# Antibody mutations against a Heyndrickxia DUF2922 domain-containing protein

Target sequence: MKTLELQFVSEDGKTVRVAVDSPAEPVDTAKLKNAMAQILGSGVLVSPAGMPLTTMKAARLIEQNITDYTLQ

Starting Fv, with heavy (HC) and light (LC) chains each numbered sequentially: VH: QVQLVESGAEVKKPGSSVKVSCKASGGTSSSPFFSWVRQAPGRGLEWMGRFNLTSGSTNYAQNFPGRVTITADKSTSTVYMELRSLTSDDTAVYYCARFNPDYITWVWGQGTMVTVSS VL: AIRMTQSPSTLSASVGDRVTITCRASQTISTFLAWYQQKPGKAPKLLIYDASKLESGVPSRFSGSGSGTEFTLTISSLQPDDFATYYCQQQPTLSYLTFGQGTRLEIK

In silico complex, binder last:
């Protein structure tokens, strides 16, 4: 399953990650920039330390593949 | 659609303070991020500070050490910038700006001329 | 802090010329860059946002390009009304605003 990770920076300089599971594909970068700008511009999202977000840093699509090995 | 209206021009003496207001109106989606920027005659744009209307947090430019205070009245959507200990070097047009996430840019007020002369 | 460097500081050109102004950011800002035009006695007017998108009402002779750290503003055929100072501005952070130092465009 794929996860779209939005990366912001909070006022104290820490990276804050917001995950969106099963994002629509292909990822539309114009809509992505707009969504990140709306999140940032709302001023309501804070870091775990309570610091407001101030910067759009990056976004990436993460795909995880897991292969389990039985140790019997 | 977001409009910013600043207070009128002011003439001040050296050593005094000035307080400029910026009233926001219009628009249905509003960012809480405001900034103040000034421009001396014939000079470039100089950022002074940023204010978050929701949290009250501030970040001030280092070239105004201890001289700038940004406050607000949430009920009127008005942001204020006070600059203390004025000198003739503070003669400038003072602009407020508000972030517009729809265009990923800032909306500007009309500017307030502050003249500092003896 | 992100620094913005514009070149040239002053540019002289004739009506009809193609002119290019450049802006360099000290670190990547993706496409989060605006261009402003400012005439004497007026507030800065937004021309270009998101590096290349024209603001409503801006003549099509203005165009912007670039990403990362290097950006350009181009006027394809200079008009007398284009005499102004042009500023670039980074926009990925709301903690502070950083402007280029400006480019004064003089029309011969």
């Amino acid at each position: 399953m794929k996860t779209l990770e939005l990366q912001f920076v909070s006022e104290d300089g820490k990276t804050v990650r917001v995950a969106v599971d099963s994002p629509a594909e292909p990822v539309d970068t114009a809509k992505l920039k707009n969504a990140m700008a709306q999140i940032l511009g709302s001023g309501v999202l804070v870091s775990p330390a309570g610091m407001p977000l101030t910067t759009m840093k990056a976004a990436r699509l993460i795909e995880q593949n897991i292969t389990d090995y039985t140790l019997q | 659609q977001v409009q910013l209206v600043e207070s009128g021009a002011e003439v001040k003496k050296p050593g005094s303070s000035v307080k400029v207001s910026c009233k926001a109106s219009g628009g249905t989606s509003s960012s809480p991020f405001f900034s103040w920027v000034r421009q001396a005659p014939g000079r470039g744009l100089e950022w002074m500070g940023r204010f978050n209307l929701t949290s009250g947090s501030t970040n001030y430019a280092q070239n105004f050490p201890g001289r700038v205070t940004i406050t607000a009245d949430k009920s009127t959507s008005t942001v204020y910038m006070e600059l203390r200990s004025l000198t003739s070097d503070d003669t400038a047009v003072y602009y407020c700006a508000r972030f517009n996430p729809d265009y990923i840019t800032w909306v500007w007020g009309q500017g307030t001329m502050v003249t500092v002369s003896s | 802090a992100i620094r913005m460097t514009q070149s040239p500081s002053t540019l002289s050109a004739s009506v009809g010329d193609r002119v290019t102004i450049t802006c360099r950011a000290s670190q990547t800002i993706s496409t989060f860059l605006a261009w402003y035009q400012q005439k004497p006695g007026k507030a800065p007017k937004l021309l270009i946002y998101d590096a290349s998108k024209l603001e409503s009402g801006v003549p099509s002779r203005f165009s912007g390009s670039g990403s990362g750290t290097e950006f350009t503003l181009t006027i394809s055929s200079l008009q007398p009304d284009d005499f102004a100072t042009y500023y670039c501005q980074q926009q990925p952070t709301l903690s502070y605003l950083t402007f280029g130092q400006g480019t004064r465009l003089e029309i011969k």

All structures and binding effects described here are computed, and none has been measured.

## CDR-H1, CDR-H2 and CDR-L3

Step 1. What does HC Ser29→Phe + HC Phe33→Trp do to the starting design?

Result: Predicted binding is essentially unchanged, so the starting design remains the template. HC Ser29 only grazes target Gln38, and phenylalanine finds no lasting contact. HC Phe33 rests on target Gly43, whereas tryptophan hydrogen-bonds to the Leu40 backbone and packs against Gly41, Pro52 and Thr54. These added contacts bring the pair no net gain.

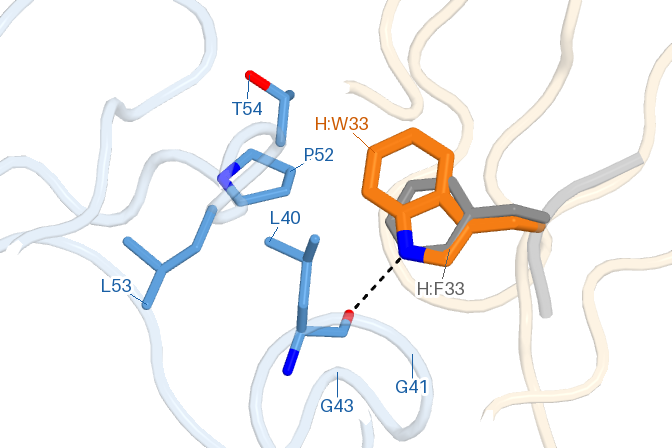
HC Phe33→Trp near target Leu40, Gly41, Pro52 and Thr54, with the old side chain gray, the new one orange and target residues blue. These views use one predicted model apiece and draw its polar contacts as dashes; the discussion ignores those that don't recur across predictions.

Step 2. How does LC Ser95→Asp fare in CDR-L3?

Result: Predicted binding is improved, and this variant becomes the template. Serine hydrogen-bonds to target Thr54 and packs against it. Aspartate keeps only the packing and brings a negative charge close to target Glu11. Both changes look unfavorable, so the contacts do not explain the gain.

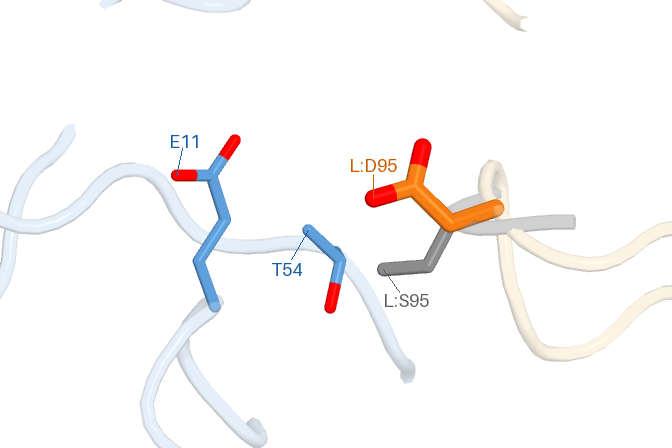
LC Ser95→Asp beside target Glu11 and Thr54.

Step 3. What follows from HC Phe33→Trp + HC Thr54→Asn?

Result: The design ranks higher, and both mutations enter the template. Phenylalanine lies on target Gly41 and Gly43. Tryptophan again reaches Gly41, Pro52 and Thr54, and its ring NH can supply the hydrogen bond to the Leu40 backbone. HC Thr54 has no stable contact, while asparagine brushes target Ser42 and Gly43. Nearby, HC Ser57 gains a hydrogen bond to target Glu11. The broader ring plausibly helps, but neither mutation is tested alone.

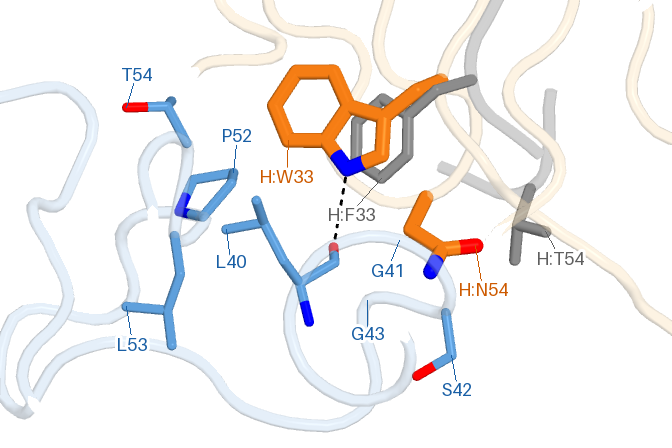
HC Phe33→Trp + HC Thr54→Asn with target Leu40 to Gly43 and Pro52 to Thr54.

Step 4. What is the effect of HC Ser31→Ala + LC Asp95→Gly?

Result: The predicted effect is strongly negative, and the template stays. Alanine lacks the hydroxyl with which HC Ser31 bonds to the target Gly41 backbone, and glycine gives up the packing of LC Asp95 on target Thr54. HC Trp33, LC Pro92 and LC Thr93 also lose hydrogen bonds to the target backbone, suggesting that the disturbance spreads.

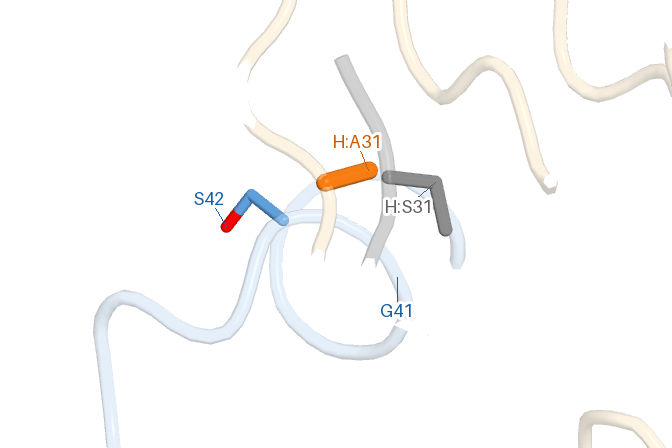
HC Ser31→Ala beside target Gly41 and Ser42.

Step 5. How about HC Ser31→Thr + LC Leu94→Gly?

Result: This variant ranks far lower and is dropped; its placement on the target is uncertain. In the template, HC Ser31 bonds to the target Gly41 backbone, while LC Leu94 packs on target Leu40 and pairs backbones with Thr54. Threonine keeps a hydroxyl but adds a branch, and glycine removes a hydrophobic side chain and may loosen the loop. Either could be responsible.

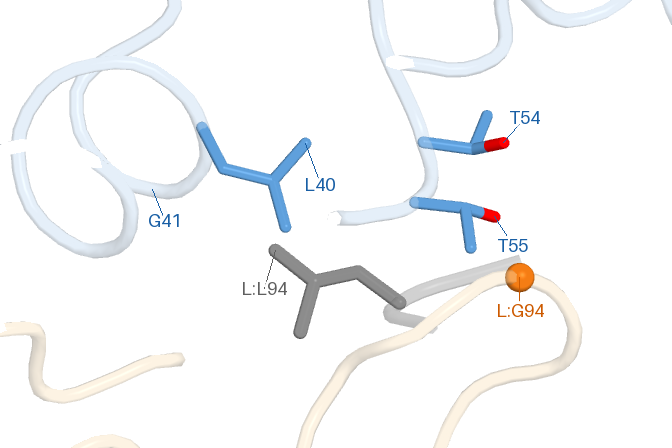
LC Leu94→Gly, overlaid on the template's pose, near target Leu40, Gly41, Thr54 and Thr55.

Step 6. What happens with the reversal LC Asp95→Ser?

Result: Predicted binding is reduced, so aspartate stays. It packs on target Thr54, which the restored serine only skims. This agrees with step 2 in favoring aspartate, although serine packs there in the starting design, so packing alone is an incomplete explanation.

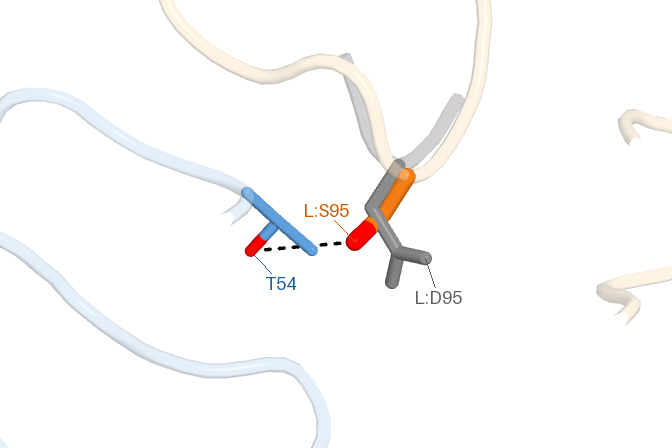
LC Asp95→Ser next to target Thr54.

## The light chain around target Lys33 and Met56

Step 7. What does LC Pro92→Leu change in CDR-L3?

Result: The variant is expected to be a much stronger binder and becomes the template. Proline contributes a backbone-to-backbone hydrogen bond with target Met56. Leucine preserves it and also packs against Thr55 and Met56. Its longer hydrophobic side chain probably covers surface on this target strand that proline cannot reach.

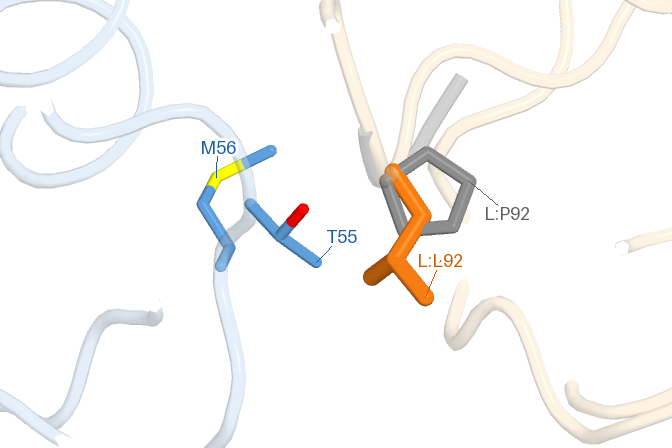
LC Pro92→Leu with target Thr55 and Met56.

Step 8. How does CDR-L1 respond to LC Phe32→Lys?

Result: The mutation is predicted to be very harmful and is not kept. No reliable model of the complex emerges. In the template, the phenylalanine ring lies against target Lys33 and Met56. Lysine would remove that flat nonpolar surface and put a positive charge beside another, a likely mismatch.

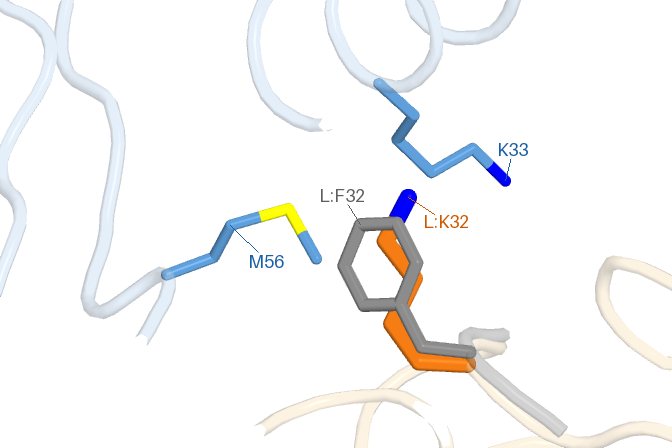
LC Phe32→Lys, superimposed on the template's pose, with target Lys33 and Met56.

Step 9. And next door, LC Thr31→Met?

Result: It ranks lower, leaving threonine in place. The threonine hydrogen-bonds to target Lys33, whereas methionine only packs against it. LC Ser30 picks up a hydrogen bond to that lysine, yet the design does not recover. A small polar side chain seems the better partner here.

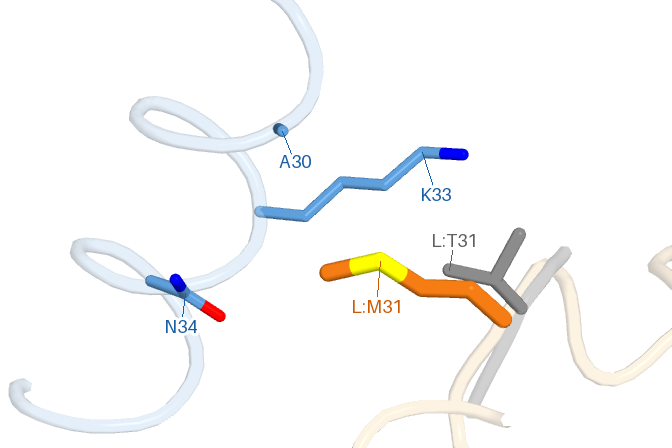
LC Thr31→Met near target Ala30, Lys33 and Asn34.

## CDR-H3 and the surrounding loops

Step 10. What comes of HC Phe99→His in CDR-H3?

Result: Predicted binding is sharply reduced, with no dependable pose, and phenylalanine is retained. Its ring packs on target Gly41, where the absence of a side chain leaves the helix open to close approach. Histidine is also aromatic, but it is smaller and more polar and may cover this spot poorly.

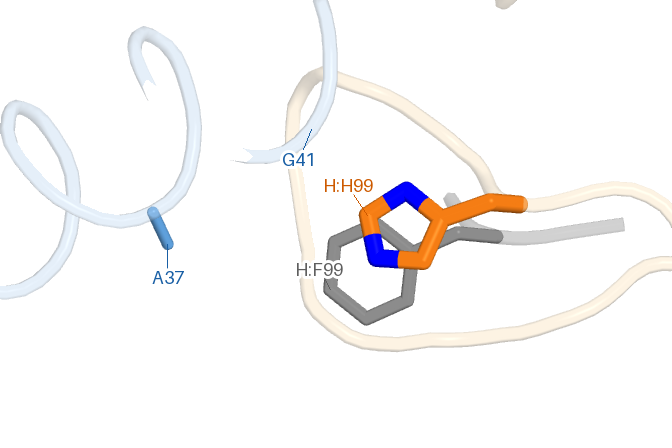
HC Phe99→His, placed on the template's pose, near target Ala37 and Gly41.

Step 11. Where does HC Ser55→Thr + LC Asp95→Tyr rank?

Result: It ranks far lower, and the template stands. At HC 55, threonine packs on target Pro52 as serine does. At LC 95, tyrosine keeps aspartate's contact with target Thr54 and extends to Glu11. The contacts offer no clear cause for the drop, and neither mutation can be singled out.

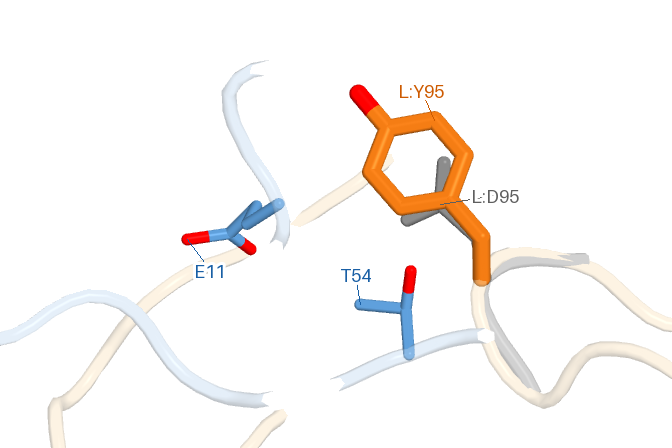
LC Asp95→Tyr with target Glu11 and Thr54.

Step 12. What does HC Ser55→Lys + HC Pro101→Asn do?

Result: The pair is predicted to be harmless, but with no real gain it is not adopted. Lysine keeps serine's contact with target Pro52. HC Pro101 packs on target Gln38 and Gly41; asparagine does too, while reaching Ser42 and hydrogen-bonding to the Gln38 and Ser42 backbones. Those bonds may merely offset the cost of shedding water or losing proline's rigidity.

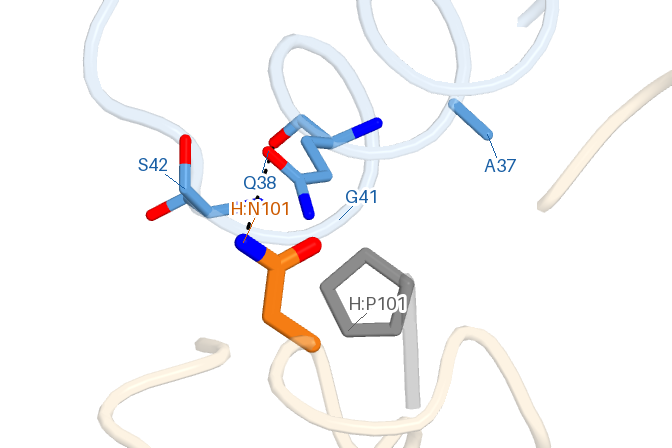
HC Pro101→Asn with target Ala37, Gln38, Gly41 and Ser42.

Step 13. What about HC Ser55→Asp + LC Thr93→Lys?

Result: A much weaker binder is expected, with no trustworthy pose, so both are discarded. In the template, HC Ser55 touches target Pro52, while LC Thr93 packs on target Thr55 and hydrogen-bonds to it and to the Thr54 backbone. A long, charged lysine may fit poorly into this close polar arrangement, though the aspartate could also contribute.

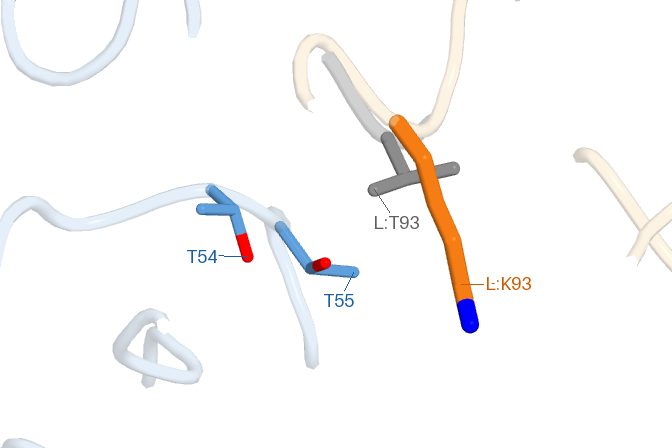
LC Thr93→Lys beside target Thr54 and Thr55.

Step 14. How does HC Pro32→Asp + LC Asp95→Glu compare with the template?

Result: The predicted effect is heavily negative, and neither is carried forward. HC Pro32 packs on target Ser42 and Gly43. Aspartate trades this for a backbone hydrogen bond with Gly41, while HC Ser31 loses its own bond to that residue. Glutamate at LC 95 still packs on target Thr54. Proline may help shape CDR-H1, but the pair does not isolate its role.

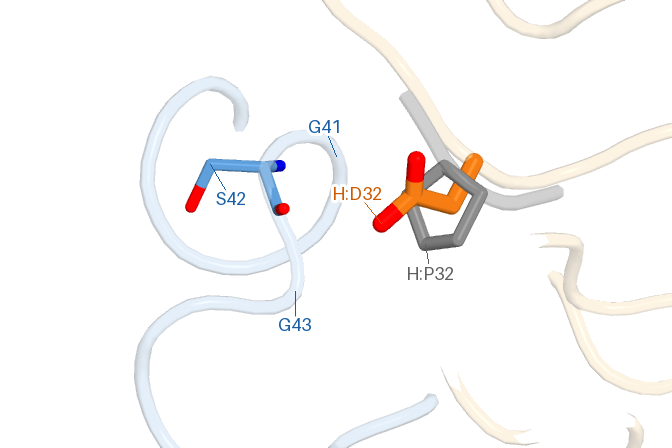
HC Pro32→Asp near target Gly41, Ser42 and Gly43.

Step 15. What is the outcome of HC Phe99→Val?

Result: The variant ranks far lower and is set aside, its position on the target unresolved. Valine is hydrophobic but probably too short to replace phenylalanine against target Gly41. Together with histidine in step 10, this suggests a need for both size and nonpolar character.

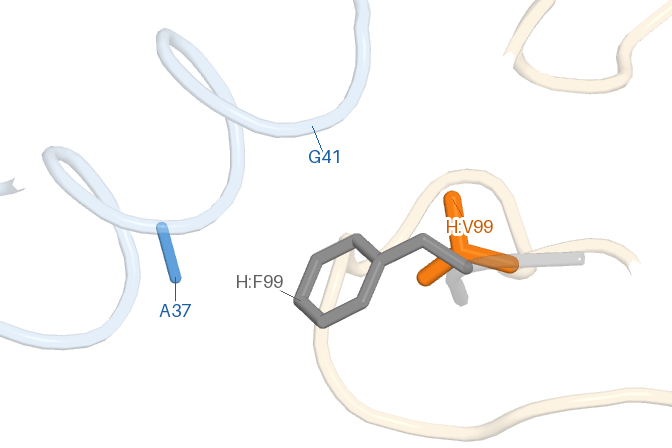
HC Phe99→Val, overlaid on the template's pose, near target Ala37 and Gly41.

Step 16. What does HC Trp33→Tyr + HC Ile104→Pro bring?

Result: Predicted binding is reduced, so the template is kept. Tyrosine gives up tryptophan's bond to the target Leu40 backbone and its packing on Gly41, Pro52 and Thr54. Instead it hydrogen-bonds to Glu11 and the Leu53 backbone and packs on Leu53. Proline touches target Ala37 as isoleucine does. The ring's shifted contacts may be the cost, though proline could also constrain CDR-H3.

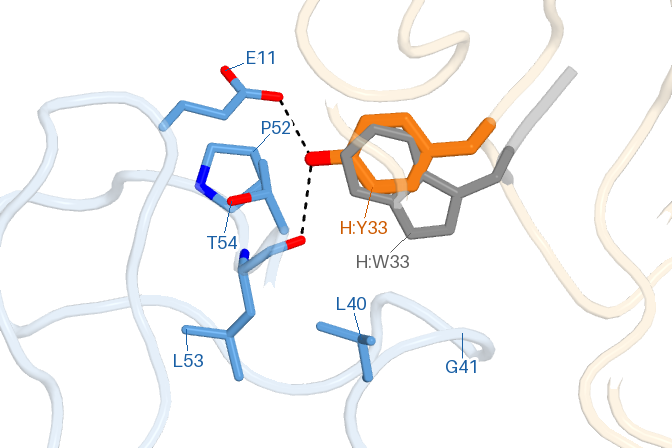
HC Trp33→Tyr among target Glu11, Leu40, Gly41 and Pro52 to Thr54.

## What the target wants from a binder

The best design is the template from step 7, carrying HC Phe33→Trp + HC Thr54→Asn + LC Pro92→Leu + LC Ser95→Asp. It ranks far higher than the start, and its interface is predicted with confidence.

Final sequence: VH: QVQLVESGAEVKKPGSSVKVSCKASGGTSSSPWFSWVRQAPGRGLEWMGRFNLNSGSTNYAQNFPGRVTITADKSTSTVYMELRSLTSDDTAVYYCARFNPDYITWVWGQGTMVTVSS VL: AIRMTQSPSTLSASVGDRVTITCRASQTISTFLAWYQQKPGKAPKLLIYDASKLESGVPSRFSGSGSGTEFTLTISSLQPDDFATYYCQQQLTLDYLTFGQGTRLEIK

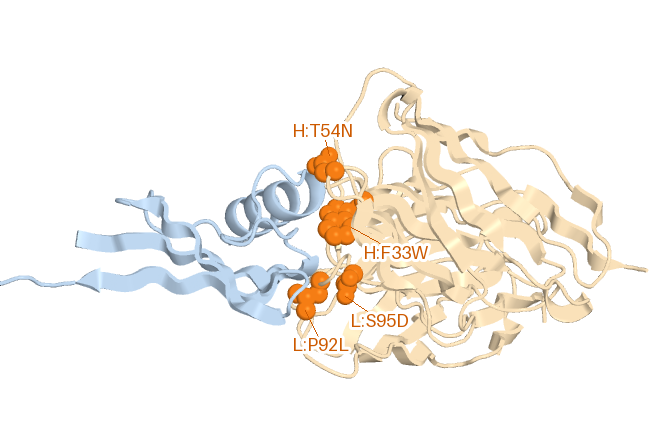
The whole final complex, with the target pale blue, the binder pale orange and mutated side chains as orange spheres.

Along the target strand from Thr54 to Met56, the predictions favor backbone pairing with CDR-L3, a hydrophobic leucine at LC 92, and aspartate over serine at LC 95. Around target Lys33, they favor an aromatic ring at LC 32 and a small hydrogen-bonding side chain at LC 31. At target Gly41, they favor a large nonpolar ring at HC 99.

Paired mutations give less certain support for tryptophan at HC 33, serine at HC 31, proline at HC 32, threonine at LC 93 and leucine at LC 94. The modelled salt bridges from HC Arg50 to target Glu11 and from LC Asp50 to target Lys33 are present in both the starting and final designs, but are untested.

The predictions argue against lysine at LC 32, methionine at LC 31, and a smaller or more polar side chain at HC 99. They also caution against removing CDR-L3 side chains or assuming that extra contacts alone make a better design.